# Side-chain substitutions in a minibinder against an Lrp/AsnC family regulator

The starting design was an 83-residue minibinder that laid its β-sheet against an Lrp/AsnC family transcriptional regulator from Antarcticimicrobium. All structures and effects on binding described here came from computation, not experiment.

Target sequence: MSTCVFIQIRCKPGTTYQVAEHIALREIHSELYSTSGEYDLLMKLYIPKDADVGKYINDHLLDIDGIERSLTTMTYNAF

Starting binder sequence: MRYRRRVEPKSKDDVERLIEEFAREVGRRLGLELESMDVFFLRSGDIAVASVELRDPDGNRWHAVFRWDKRKGEIELRRFIEE

Modelled complex:
Amino acid sequence: MSTCVFIQIRCKPGTTYQVAEHIALREIHSELYSTSGEYDLLMKLYIPKDADVGKYINDHLLDIDGIERSLTTMTYNAF
Amino acid sequence: MRYRRRVEPKSKDDVERLIEEFAREVGRRLGLELESMDVFFLRSGDIAVASVELRDPDGNRWHAVFRWDKRKGEIELRRFIEE
Repeated sequence: MSTCVFIQIRCKPGTTYQVAEHIALREIHSELYSTSGEYDLLMKLYIPKDADVGKYINDHLLDIDGIERSLTTMTYNAF
Repeated sequence: MRYRRRVEPKSKDDVERLIEEFAREVGRRLGLELESMDVFFLRSGDIAVASVELRDPDGNRWHAVFRWDKRKGEIELRRFIEE
């Protein structure tokens, strides 16, 4: 069982591909897309139910060089 | 139990095919059917990371990550979690 979360990631100009590679090497994403608009990447991931979501994201994502901003959207139910 | 398979792919298409075959084999051993696979090649094609969706007969979904590493010549199951 897991919690499904979405993370929008804003990258430093010119670094989006490098950030995406670093994310993939963490082997945590279910889906990862480049996007238009305010953010550069959209990631879907499953976090273990017994994990602290904030700590999990900090430990696995936020130390990646090139990330300027992130926005986490928690989900509660899939239809 | 660790799942890994030695492979000698001849191309990127061959890497994708071999990962899919191994993911289906691992799925069969676990009673799961492969639903989808997305492959991301990195490090100039020396590594592939495959994000895989699997389903059991009850409709429960599982997420798996497989990694191919050219240096090791192996595909390995790296992550496996029920959705």

At one side, binder F40, L42 and R43 met the target helix carrying Y17, A20, E21, A24 and L25. In the middle, binder S51, E53, H63, V65, R67 and R78 faced the target stretch from E27 to S30. The binder's C-terminal residues reached target M1, S2, Y46, P48 and Y56. Each step was compared with the parent sequence, the best design up to that point.

## Step 1: S51K and E83Q

With S51K and E83Q, predicted binding was far weaker. Binder S51, on strand 3, had hydrogen-bonded to the backbone of target H29 and S30, while the terminal E83 had bonded to target Y46. The variant could not be placed reliably. A long lysine may have crowded the serine's site, but neither substitution was tested alone.

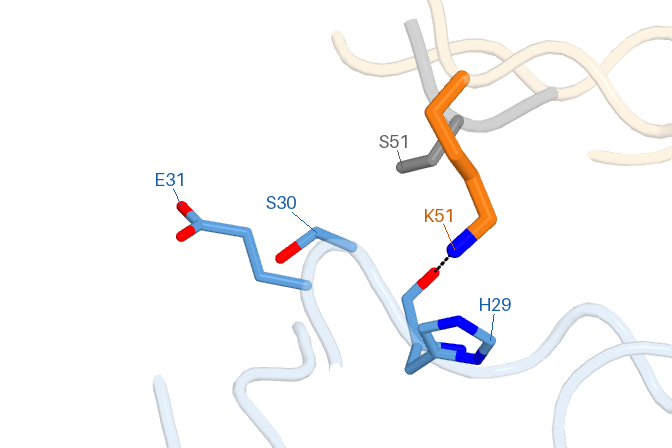
S51K near target H29, S30 and E31, with the old side chain gray, the new one orange and target residues blue. Each close-up shows one of several predicted models, with close polar atoms joined by dashes; the text follows the consensus of the predictions, so the two can differ.

## Step 2: F40H

The F40H variant was predicted to bind worse. On strand 2, phenylalanine had rested against target Y17, A20, E21 and A24, whereas histidine only grazed A24 and H29. The smaller, polar ring was probably a poor cover for this largely nonpolar patch.

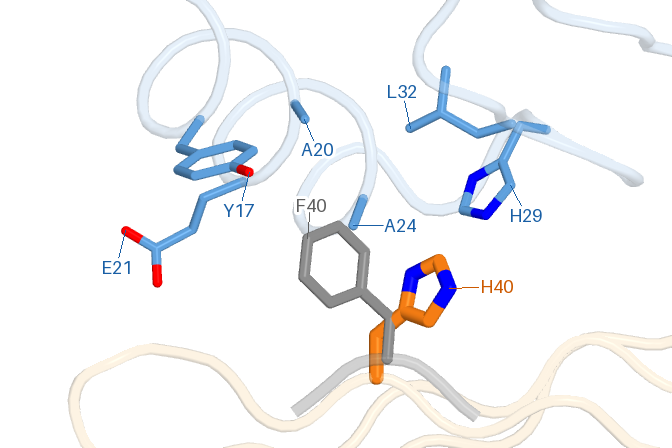
F40H with target Y17, A20, E21, A24, H29 and L32.

## Step 3: G73K and E83Q

Combining G73K with E83Q gave what was expected to be a much weaker binder. Position 73 made no lasting target contact as either residue, and Q83 kept both the hydrogen bond and the packing with target Y46. Binder S51 lost its bond to the target S30 backbone, but the contacts did not explain so large a drop.

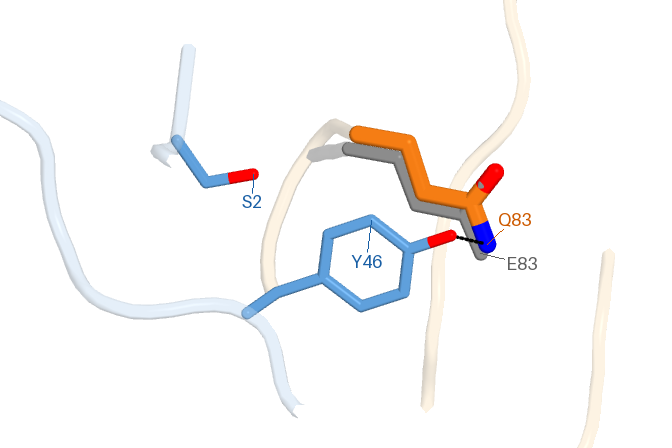
E83Q beside target S2 and Y46.

## Step 4: R78K

R78K left predicted binding about the same, and the parent sequence was retained. Lysine on strand 5 still lay against target E27 but lacked arginine's salt bridge. That bridge therefore seemed dispensable, perhaps because binder R67 also paired with E27.

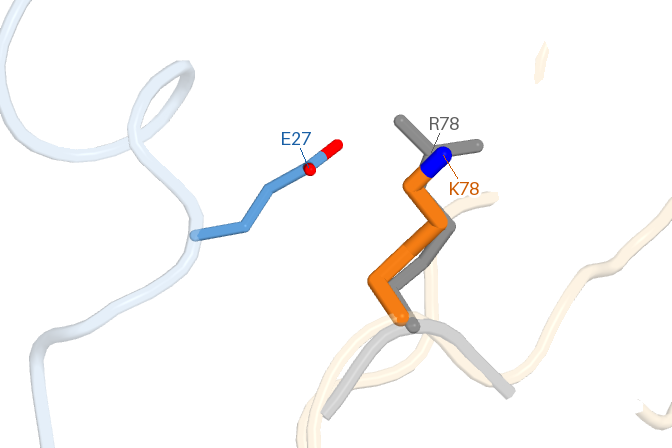
R78K next to target E27.

## Step 5: R43F

After R43F, the design was predicted to bind far worse. The loop arginine had formed a salt bridge with target E21. Phenylalanine touched L25, and its backbone hydrogen-bonded to E21, but these contacts apparently could not replace the charge pair.

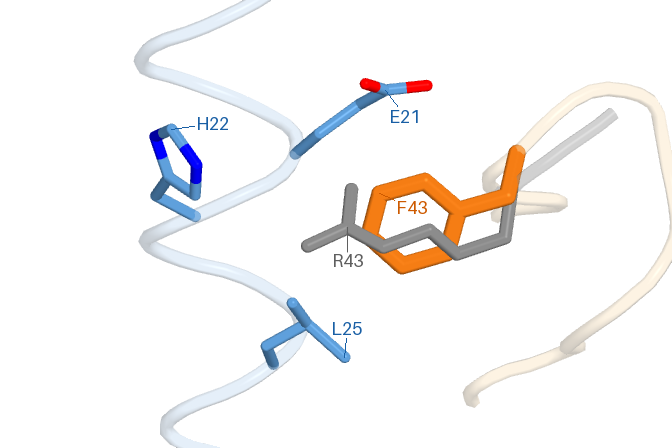
R43F with target E21, H22 and L25.

## Step 6: F41Y and H63Y

Predicted binding was much weaker with F41Y and H63Y. Binder F41 had only brushed target Y17, while H63, on strand 4, had bonded to the H29 backbone and packed against S30 and Y46. No dependable binding arrangement emerged. Tyrosine may have been too bulky at 63, though its effect was not isolated.

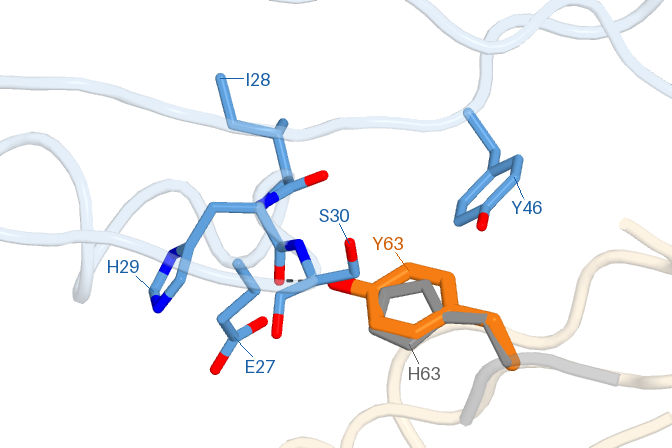
H63Y among target E27, I28, H29, S30 and Y46.

## Step 7: R78W and E83L

The variant carrying R78W and E83L was expected to be a far weaker binder. The substitutions removed the charge facing target E27 and the side-chain hydrogen bond to target Y46. Its position on the target was uncertain, so the loss could not be traced to either site.

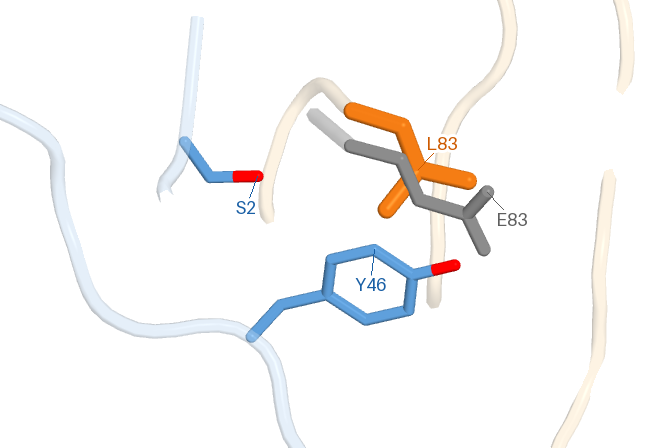
E83L near target S2 and Y46.

## Step 8: R79M and E82R

R79M with E82R made predicted binding far weaker. Binder R79 had hydrogen-bonded to target Y56 and the Y46 backbone, which a methionine side chain could not do. Binder E82 had touched target M1 and bonded through its backbone to S2. The variant found no well-defined placement, and either substitution could have been responsible.

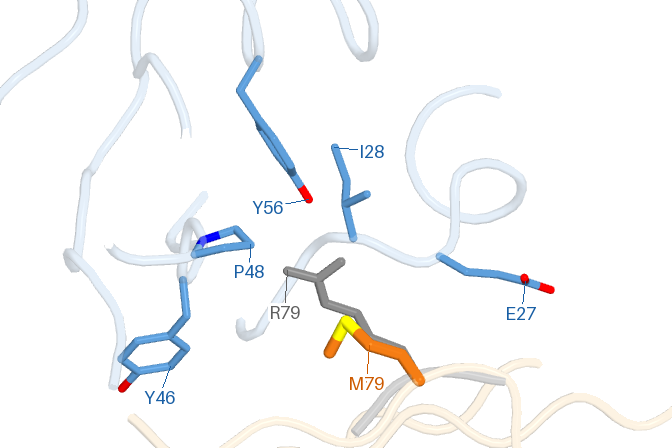
R79M, overlaid on the parent sequence's pose, with target E27, I28, Y46, P48 and Y56.

## Step 9: E83F

On its own, E83F was predicted to bind much worse. The ring packed against target S2 and Y46 but gave up glutamate's hydrogen bond. Despite a new salt bridge from binder E82 to target K49, binder R79 lost its bond to the Y46 backbone and I81 left S2. The bulky ring may have displaced the neighboring strand.

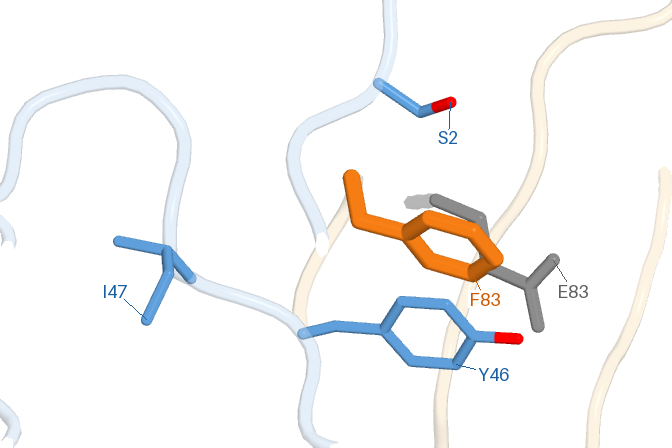
E83F with target S2, Y46 and I47.

## Step 10: R67F

R67F produced what was expected to be a far weaker binder. It removed the salt bridge from strand 4 to target E27, and the complex could no longer be modelled with confidence. Comparison with step 4 suggested that R67 was the more important partner for E27, although the added ring may also have interfered.

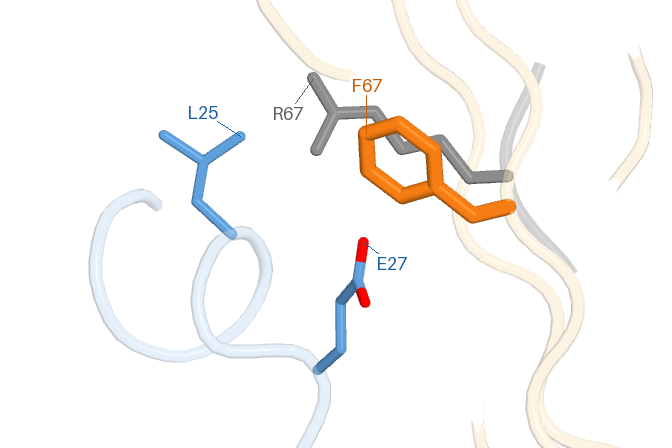
R67F beside target L25 and E27.

## Step 11: E83I

With E83I, the design was predicted to bind better and became the parent sequence. Isoleucine packed against target Y46 without a hydrogen bond, and binder E53 bonded to that tyrosine instead. Binder R43 gained packing against target Y17 and E21, while I81 lost contact with S2 and Y46. Since phenylalanine had fared poorly here, compact shape probably mattered as well as nonpolar character.

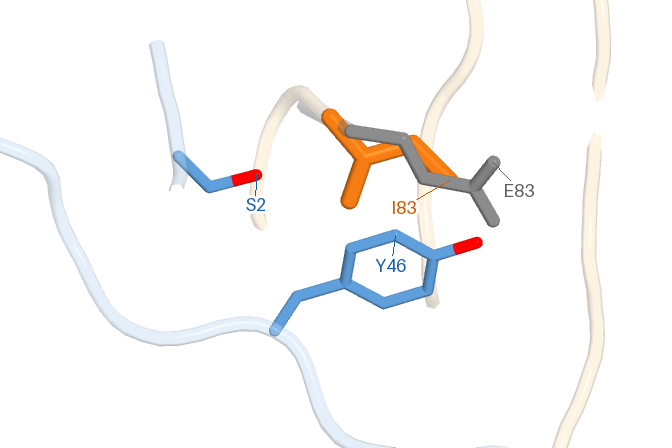
E83I beside target S2 and Y46.

## Step 12: I83R

Predicted binding was weaker after I83R. Arginine hydrogen-bonded to target Y46 and, through its backbone, to S2, but it brought a positive charge close to target K44. Across the interface, binder F40 and R43 lost some packing. Repulsion and that lost packing may have outweighed the new bonds.

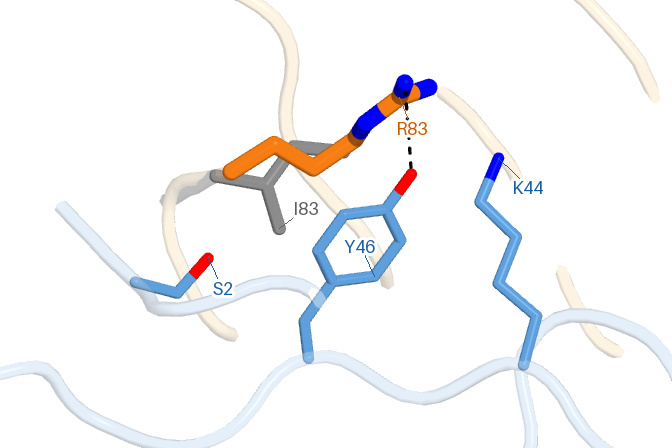
I83R with target S2, K44 and Y46.

## Step 13: R78G and E82M

Together, R78G and E82M were predicted to make the design bind far worse. Glycine removed the side chain lying against target E27, while E82 had only skimmed target M1 and S2 in this parent sequence. No trustworthy complex resulted. Glycine can destabilize a β-strand, but the two effects were not separated.

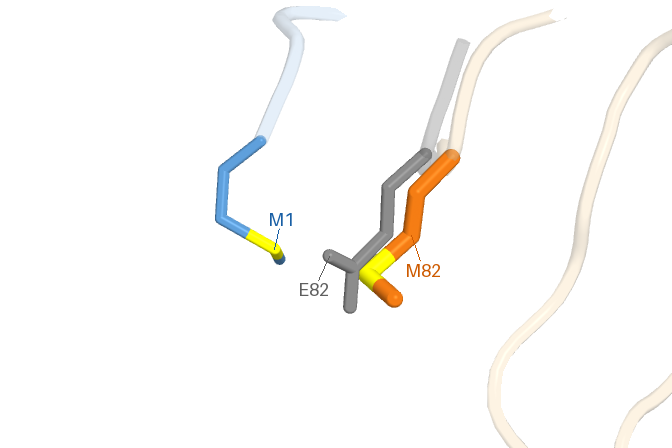
E82M near target M1.

## Step 14: F40M and L42W

A much weaker binder was expected from F40M and L42W. Methionine kept no consistent hold on the target helix or on L32, both of which F40 had touched. Tryptophan extended the contacts of position 42 from target E21 and L25 to A20 and A24, and binder R43 lost its salt bridge to E21. The larger ring apparently did not make up for these losses.

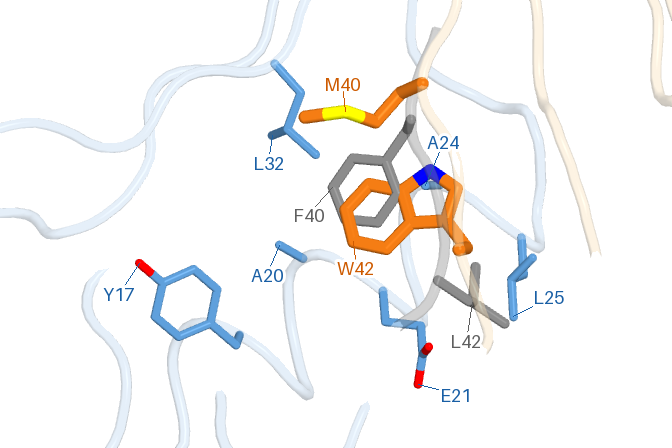
L42W and F40M with target Y17, A20, E21, A24, L25 and L32.

## Step 15: H63L and V65I

H63L and V65I gave stronger predicted binding, and both joined E83I in the parent sequence. Leucine stayed against target S30, giving up histidine's bond to the H29 backbone and its contact with Y46. Isoleucine, one carbon larger than valine, kept target E27 and also reached I28. A better nonpolar fit along strand 4 plausibly explained the gain, though neither substitution could be credited alone.

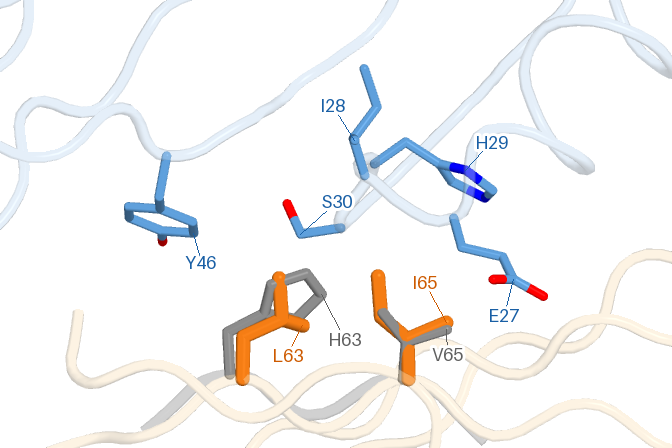
H63L and V65I with target E27, I28, H29, S30 and Y46.

## Step 16: F40I

The design with F40I was predicted to bind worse. Isoleucine kept target A24 and L32 and touched H29, but no longer reached A20 or E21. Binder R43 also lost contact with target Y17, and R79 its bond to Y56. Nonpolar character without phenylalanine's broad ring seemed insufficient.

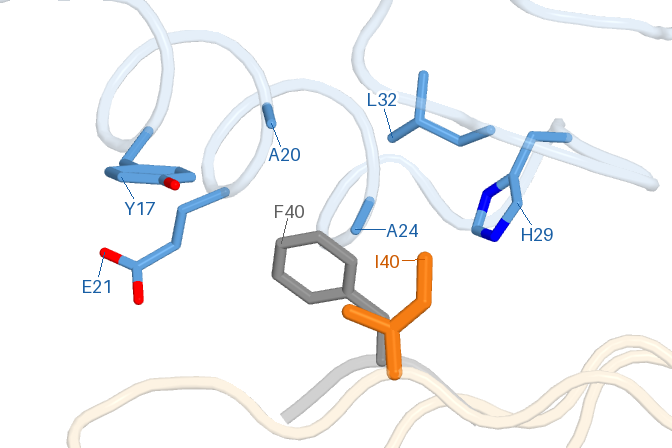
F40I with target Y17, A20, E21, A24, H29 and L32.

## What the predictions favored

The best design came from step 15 and carried H63L, V65I and E83I. It was predicted to bind better than the starting design, with a confidently modelled interface.

Final binder sequence: MRYRRRVEPKSKDDVERLIEEFAREVGRRLGLELESMDVFFLRSGDIAVASVELRDPDGNRWLAIFRWDKRKGEIELRRFIEI

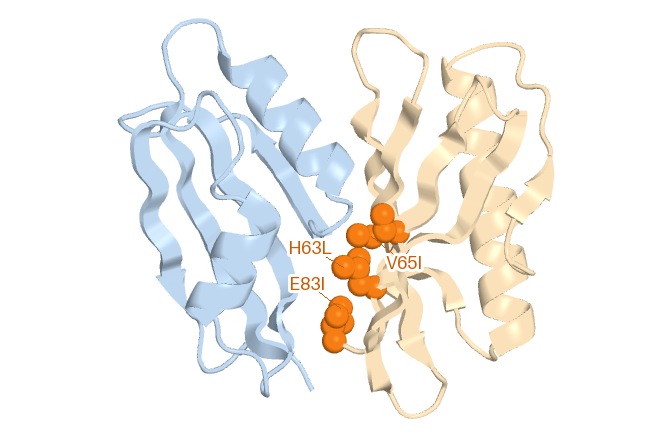
The final complex, with the target pale blue, the binder pale orange and side chains that differ from the start as orange spheres.

Against the target helix, the predictions favored phenylalanine at binder position 40, covering A20, E21, A24 and nearby L32, with L42 beside it on L25. They favored arginine at 43 and 67, paired with target E21 and E27, while 78 tolerated lysine. Binder S51 and R79 supplied hydrogen bonds to the target H29 backbone and Y56, though neither was varied alone.

Medium-sized aliphatic side chains were preferred in three places: leucine at 63 together with isoleucine at 65, over target E27, I28 and S30, and isoleucine at 83 against Y46. The predictions argued against replacing F40, putting phenylalanine at 43, 67 or 83, and placing arginine at 83, close to target K44.